# Designing a minibinder for phosphinothricin acetyltransferase

The target is phosphinothricin acetyltransferase from a Bacteroidota bacterium.

Target sequence: MSSIQIREAQVSDAGPITNIYNYYIRETILTFDLDEIGISDFEKKIPTIQKSYPFIVATQNNRVIGYAYASQWKTKAAYKHTAETTIYMNPDDRSKGTGLRLYNALLSSMPLYDLVTAIGGITIPNEASIKLHKKLGFHKVAEFKKVGFKFDEWIDVEYWQKHVG

Starting binder: SRRMTMEELRDAISINTVILAALERKQEALADSGDEEKQQRVAKMIISTRLMIQAAREELEEQERQ

Modelled complex:
């Protein structure tokens, strides 16, 4: 059984990352993007995010099985120490606990980027994501009802918060 | 004082690999800052993080041989 590795994302990971994200666009409410994207979007996003925030992947047998990153929460300067966190696991991932390890590694690095607060948005229903956020010490801070519209349904979003710094 | 499990060692290696990458980026950002005290602190953190990763890998390899 080959071990899971967690490392910085590389531009060459953009293809596998795009494939994972496009699955969630097509098949789930877990992202509010409605149209699939091309590889060039992540080719640009990875280095852009990495200027100020962590962007990491989990791999097994050199295959990307998940990715996570932090990004700007809001544009006004007073928000500079707060970041939104994002995590997606490859739908083919059969490992146990890799999402927890990947997200924990992300959160552990955030203080080195001068970040104090992590905000995670969770589309509802999503029991697995709620359980993951609770395990990592997040707590719910907001509920927004009927803020997304996908698959001809109105979708609620919860926001969860953790102080990392 | 207790011996770390293989899972704990793998987790420590993963976390510290990501921390090391963040520290290396911070070191590059500080290169022209003139803040010698912070430059030295980051350099020491990089060295200690690398040593921790090496030690954890060696211990993991030792446990895998058993």
């Amino acid at each position: 059984m080959s071990s899971i590795q967690i490392r910085e994302a590389q531009v060459s990971d953009a293809g596998p990352i795009t494939n994972i994200y496009n699955y969630y666009i097509r098949e789930t409410i877990l992202t509010f993007d409605l149209d699939e994207i091309g590889i060039s979007d992540f080719e640009k996003k990875i280095p852009t995010i990495q200027k100020s925030y962590p962007f990491i992947v989990a791999t097994q047998n050199n295959r990307v099985i998940g990715y996570a990153y932090a990004s700007q929460w809001k544009t006004k300067a007073a928000y500079k120490h707060t970041a939104e966190t994002t995590i997606y696991m490859n739908p083919d991932d059969r490992s146990k606990g890799t999402g927890l390890r990947l997200y924990n590694a992300l959160l552990s690095s955030m203080p080195l980027y001068d970040l104090v607060t992590a905000i995670g948005g969770i589309t509802i229903p999503n029991e697995a994501s709620i359980k993951l956020h609770k395990k990592l010490g997040f707590h719910k801070v907001a509920e927004f009802k009927k803020v997304g519209f996908k698959f001809d349904e109105w979708i609620d979003v919860e926001y969860w918060q953790k102080h990392v710094g | 004082s207790r011996r770390m499990t293989m899972e704990e060692l793998r987790d420590a290696i993963s976390i510290n690999t990501v921390i090391l990458a963040a520290l290396e980026r911070k070191q590059e950002a500080l290169a022209d800052s003139g803040d010698e005290e912070k430059q030295q602190r980051v350099a020491k953190m990089i060295i200690s993080t690398r040593l921790m990763i090496q030690a954890a890998r060696e211990e993991l390899e030792e446990q895998e041989r058993q």

All structures and changes in binding described here are computed predictions, not measurements.

## Variant 1

Ala21, in the binder's first helix, rests against target Glu8. Does p.Ala21Gln raise binding?

Prediction: It doesn't; it lowers it. Gln21 keeps the contact and adds a hydrogen bond to the Glu8 backbone, which may not repay the cost of immobilizing a flexible polar side chain. The starting design remains the reference, the best so far.

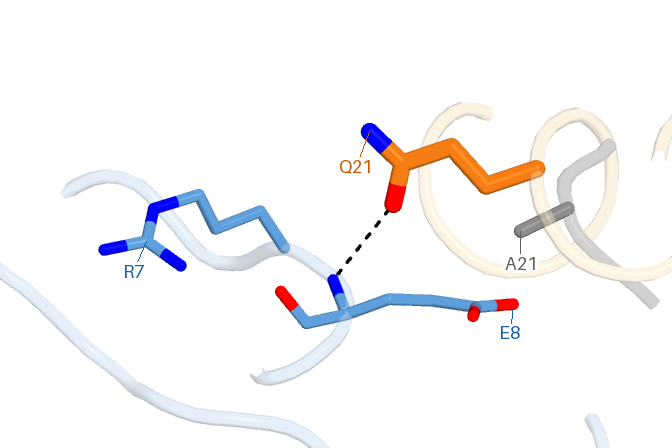
p.Ala21Gln near target Arg7 and Glu8, with the old side chain gray, the new one orange and target residues blue. Each close-up shows one of several predicted models, with close polar atoms joined by dashes; the text counts only contacts that most of the models share.

## Variant 2

Binder Arg25 forms a salt bridge with target Glu8 and a hydrogen bond with Gln50. Claim: p.Arg25Met binds better than the reference. Agree or disagree?

Prediction: Disagree; it binds worse. Met25 lies against target Lys51 and Tyr113 instead, which probably cannot replace the lost polar interactions.

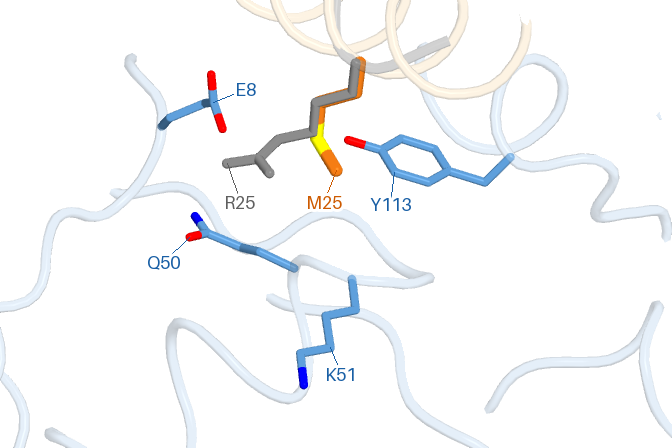
p.Arg25Met with target Glu8, Gln50, Lys51 and Tyr113.

## Variant 3

Binder Asp11 forms a salt bridge with target Arg101, and Ser14 hydrogen-bonds to that arginine while touching Ile6. Ala21 meets target Glu8, and Glu24 has no lasting partner. Would p.Asp11Leu + p.Ser14Asp + p.Ala21Ile + p.Glu24Gln make a poorer binder?

Prediction: No, a better one, and it becomes the reference. Asp14 takes over the salt bridge, Leu11 meets target Asn104, and Ile21 spans Arg7 and Glu8, while Gln24 stays free. Relocating the charge pair while adding nonpolar contact may help, though no mutation is tested alone.

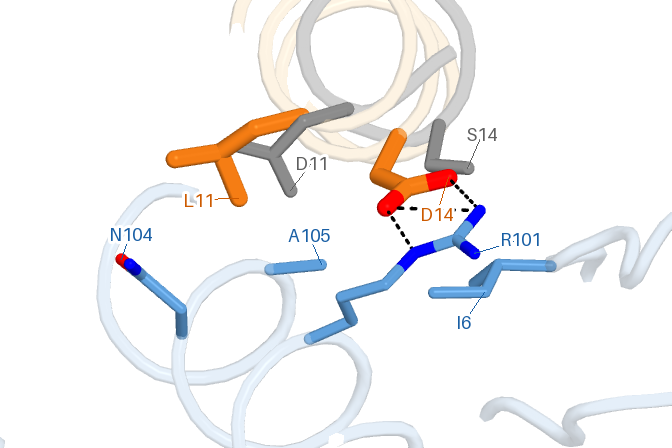
p.Ser14Asp and p.Asp11Leu with target Ile6, Arg101, Asn104 and Ala105.

## Variant 4

Binder Val18 sits against target Ile56, on a strand, and Ala105 and Ser109, on a helix. Is p.Val18Ala better, worse or equivalent?

Prediction: A better binder, and the new reference. Ala18 retains only the Ala105 contact. The site may be cramped, so that a smaller side chain lets the helix settle more comfortably.

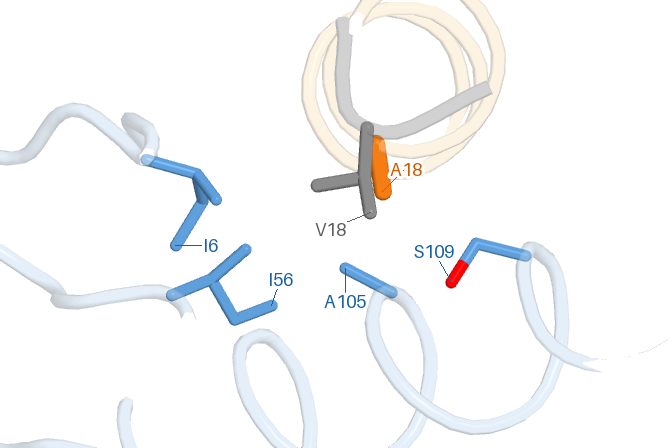
p.Val18Ala with target Ile6, Ile56, Ala105 and Ser109.

## Variant 5

Binder Ala18 now faces target Ala105. Does p.Ala18Lys strengthen binding?

Prediction: It doesn't; it weakens it greatly. No reliable bound arrangement emerges. A long, charged side chain probably cannot fit this tight, largely nonpolar site, so Ala18 stays.

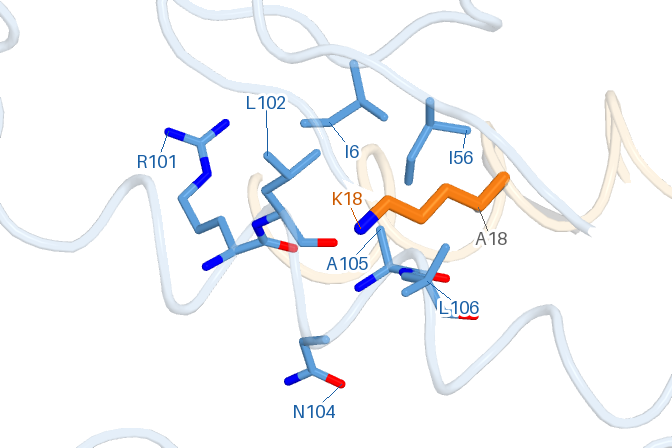
p.Ala18Lys laid onto the earlier design's pose, near target Ile6, Ile56 and Ala105.

## Variant 6

Binder Arg10 lies alongside target Arg101. Claim: p.Arg10Tyr improves on the reference. Agree or disagree?

Prediction: Disagree; it is about equal, and Arg10 stays. Tyr10 touches the same arginine, suggesting that this contact depends little on charge.

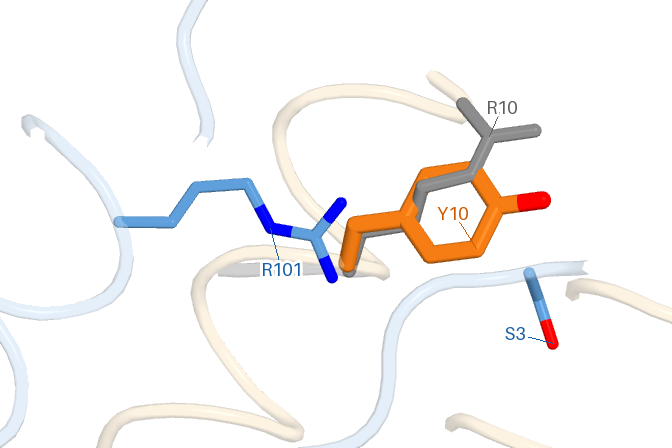
p.Arg10Tyr with target Ser3 and Arg101.

## Variant 7

Binder Leu11 touches target Asn104, Asp14 pairs with Arg101, and Ile19 meets Leu112. Glu64, in the binder's second helix, has no steady partner. Would p.Leu11Tyr + p.Asp14Leu + p.Ile19His + p.Glu64Val make a poorer binder?

Prediction: Yes, a far poorer one, with no dependable pose. Removing the salt bridge and placing polar histidine beside target Leu112 are plausible causes, but their effects cannot be separated.

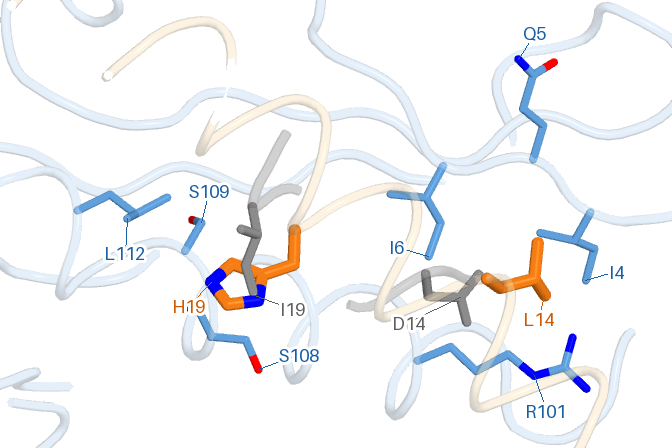
p.Asp14Leu and p.Ile19His near target Ile6, Arg101, Ser108 and Leu112.

## Variant 8

Binder Asp14 engages target Ile6 and Arg101, Ala18 meets Ala105, and Ile21 covers Arg7 and Glu8. How does p.Asp14Ala + p.Ala18Val + p.Ile21Ala compare with the reference?

Prediction: A worse binder. Ala14 keeps both neighbors but loses the salt bridge, Val18 reaches target Ile56 again, and Ala21 gives up Arg7. Each could contribute, and valine has already fared worse than alanine at position 18.

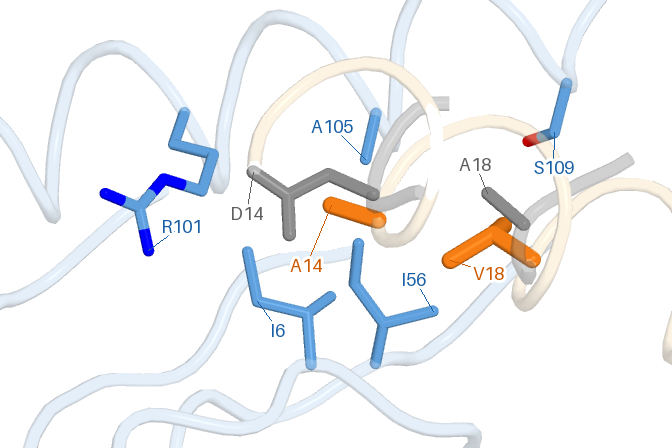
p.Asp14Ala and p.Ala18Val with target Ile6, Ile56, Arg101, Ala105 and Ser109.

## Variant 9

Binder Ile15 touches target Ser108, Ile21 covers Arg7 and Glu8, Arg25 bonds to Glu8 and Gln50, and Glu64 is unpaired. Does p.Ile15Phe + p.Ile21Ala + p.Arg25Ile + p.Glu64Arg raise binding?

Prediction: It doesn't; binding falls sharply, and the binder's placement is uncertain. Phe15 may crowd the target helix, while isoleucine cannot make Arg25's polar bonds.

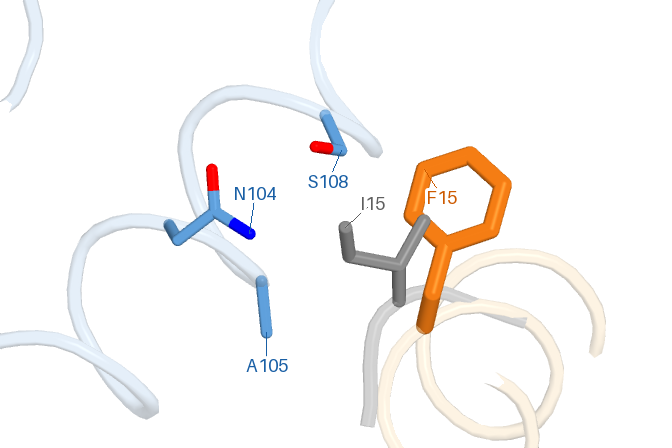
p.Ile15Phe near target Asn104, Ala105 and Ser108.

## Variant 10

Binder Arg10, Ala18 and Leu23 touch target Arg101, Ala105 and Leu112, respectively, while Glu64 is unpaired. Claim: p.Arg10Ile + p.Ala18Val + p.Leu23Glu + p.Glu64Ile binds better. Agree or disagree?

Prediction: Disagree; it binds much worse. Ile10 keeps its contact, Ile64 finds none, and Val18 regains target Ile56 and Ser109. Glu23 only grazes Leu112, so lost hydrophobic contact may compound crowding at position 18.

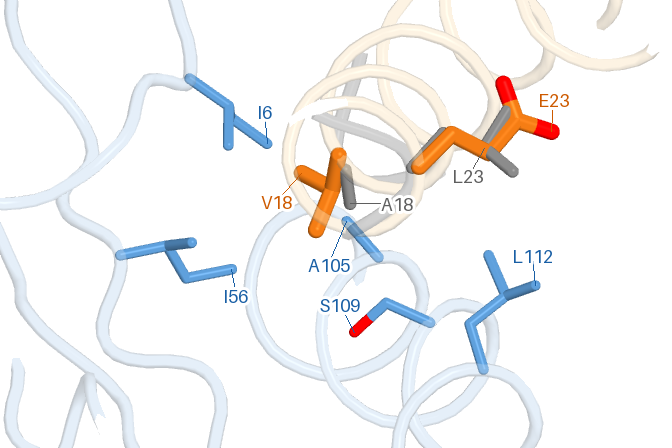
p.Ala18Val and p.Leu23Glu with target Ile56, Ala105, Ser109 and Leu112.

## Variant 11

Binder Thr17 just brushes target Ile6. Would p.Thr17Val make a poorer binder?

Prediction: No, about as good as before, and the reference is unchanged. Valine is similar in shape and contacts Ile6 just as lightly, which may explain why replacing the hydroxyl matters little.

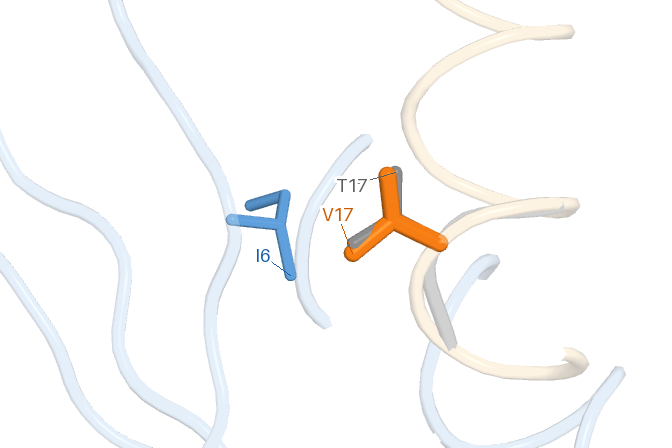
p.Thr17Val beside target Ile6.

## Variant 12

Binder Arg10 touches target Arg101, Ile15 meets Ser108, Ile21 covers Arg7 and Glu8, and Arg25 bonds to Glu8 and Gln50. Is p.Arg10Tyr + p.Ile15Thr + p.Ile21Tyr + p.Arg25Tyr better, worse or equivalent?

Prediction: A far worse binder. Tyr10 adds target Ser2, Thr15 hydrogen-bonds to Asn104, and Tyr21 keeps its neighbors. Tyr25 trades the polar bonds for contact with target Ser52 and Tyr113, a likely liability given the similar loss with methionine.

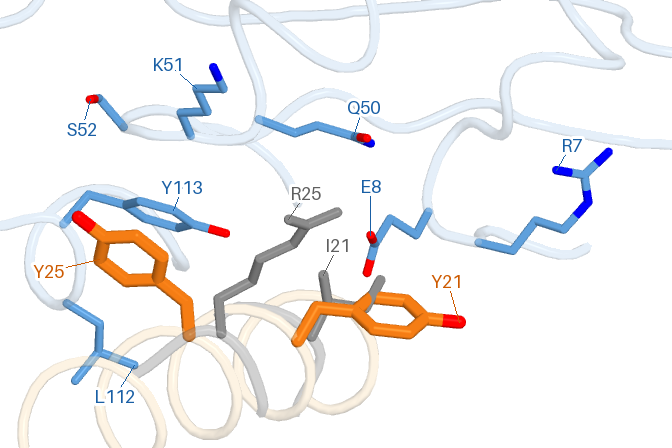
p.Arg25Tyr and p.Ile21Tyr near target Arg7, Glu8, Gln50, Ser52 and Tyr113.

## Variant 13

Binder Ile15 rests on target Ser108, Thr17 skims Ile6, and Val42, in the second helix, has no steady partner. Does p.Ile15Ala + p.Thr17Val + p.Val42Thr raise binding?

Prediction: It does, and this becomes the reference. Ala15 lightly touches target Asn104, Ala105 and Ser108, Val17 now sits against Ile6, and Thr42 stays unpaired. Binder Leu11 also gains Arg101, and Ile19 gains Ser108. Since p.Thr17Val alone was neutral, a smaller residue 15 may allow a closer fit, although Thr42 could contribute too.

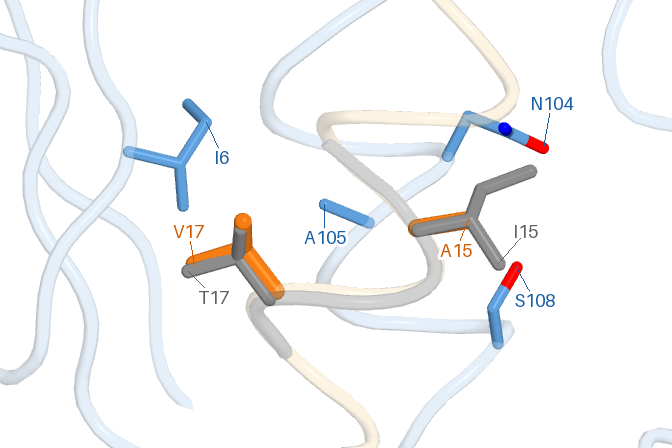
p.Ile15Ala and p.Thr17Val with target Ile6, Asn104, Ala105 and Ser108.

## Variant 14

Binder Glu7 grazes target Leu100, Asp14 pairs with Arg101, and Ala22 nestles against Leu112 and Tyr113. Claim: p.Glu7Arg + p.Asp14Ala + p.Ala22Pro beats the reference. Agree or disagree?

Prediction: Disagree; it binds far worse. Arg7 approaches the like charge of target Lys135, Ala14 loses the salt bridge, and binder Val17 loses its Ile6 contact. Pro22 keeps its neighbors but may distort the helix, because proline lacks a backbone hydrogen-bond donor.

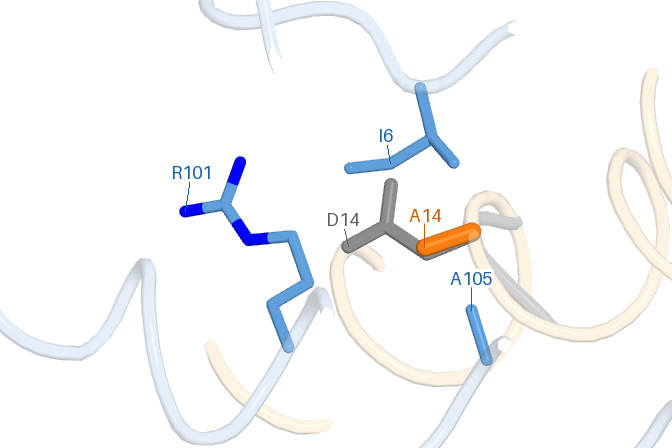
p.Asp14Ala with target Ile6, Arg101 and Ala105.

## Variant 15

Binder Leu11 touches target Arg101 and Asn104, Asp14 pairs with Arg101, and Ala18 faces Ala105. Would p.Leu11Glu + p.Asp14Asn + p.Ala18Met make a poorer binder?

Prediction: Yes, much poorer, with no convincing complex. Neutral asparagine cannot form the salt bridge, and methionine probably overfills position 18. An acid at position 11 does not rescue the combination.

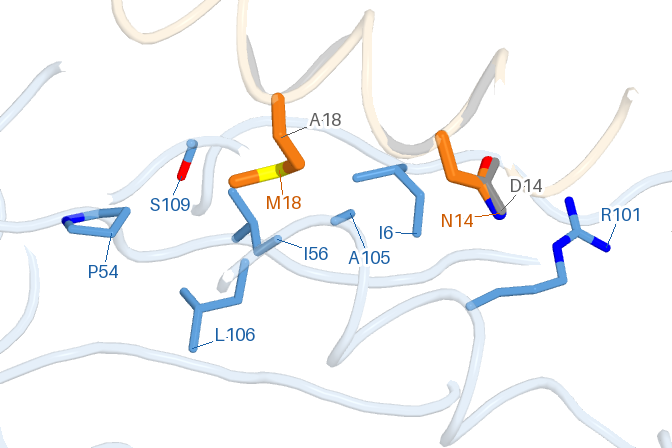
p.Asp14Asn and p.Ala18Met laid onto the earlier design's pose, near target Ile56, Arg101 and Ala105.

## Variant 16

Binder Arg10 adjoins target Arg101, Ala15 skims the helix around Ala105, Ile21 covers Arg7 and Glu8, and Ala22 meets Leu112 and Tyr113. How does p.Arg10Leu + p.Ala15Gln + p.Ile21Val + p.Ala22Asn compare with the reference?

Prediction: A far worse binder, whose pose cannot be trusted. Larger polar side chains at positions 15 and 22 may obstruct the close approach that alanine allows, though neither is tested alone.

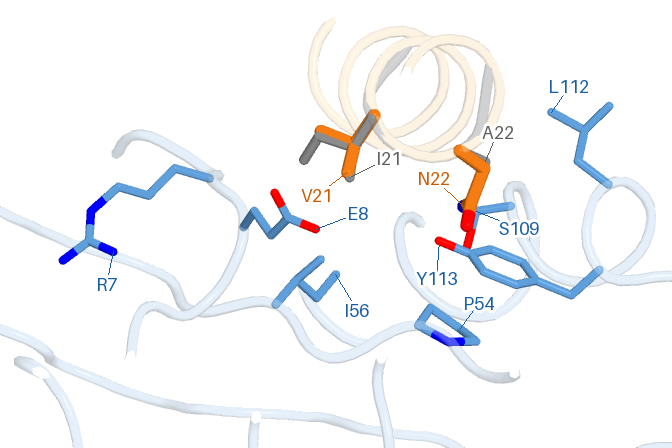
p.Ala22Asn and p.Ile21Val laid onto the earlier design's pose, near target Arg7, Glu8, Leu112 and Tyr113.

## The final design

Variant 13 is the best overall, predicted to bind far better than the start through a confidently modelled interface. It carries p.Asp11Leu + p.Ser14Asp + p.Ile15Ala + p.Thr17Val + p.Val18Ala + p.Ala21Ile + p.Glu24Gln + p.Val42Thr.

Final binder: SRRMTMEELRLAIDANVAILIALQRKQEALADSGDEEKQQRTAKMIISTRLMIQAAREELEEQERQ

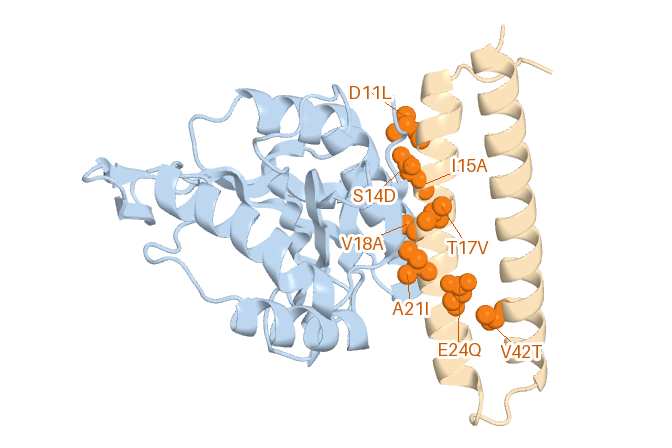
The final complex, with the target pale blue, the binder pale orange and side chains that differ from the start as orange spheres.

## What the target wants

The predictions favor a binder helix with a charge pair near each end of the interface: Asp14 with target Arg101, and Arg25 with target Glu8 plus hydrogen bonds to Gln50. Between them, they favor alanine at binder positions 15, 18 and 22, close against the target helix. Nonpolar side chains surround these: binder Leu11 by target Arg101 and Asn104, Val17 by Ile6, Ile21 by Arg7 and Glu8, and Ile19 and Leu23 by Leu112.

Single mutations give the clearest evidence, supporting a small residue at 18 and arginine at 25, and disfavoring glutamine at 21. Combined mutations also argue against removing Asp14, enlarging residue 15, placing polar groups beside target Leu112, or putting proline in the binding helix.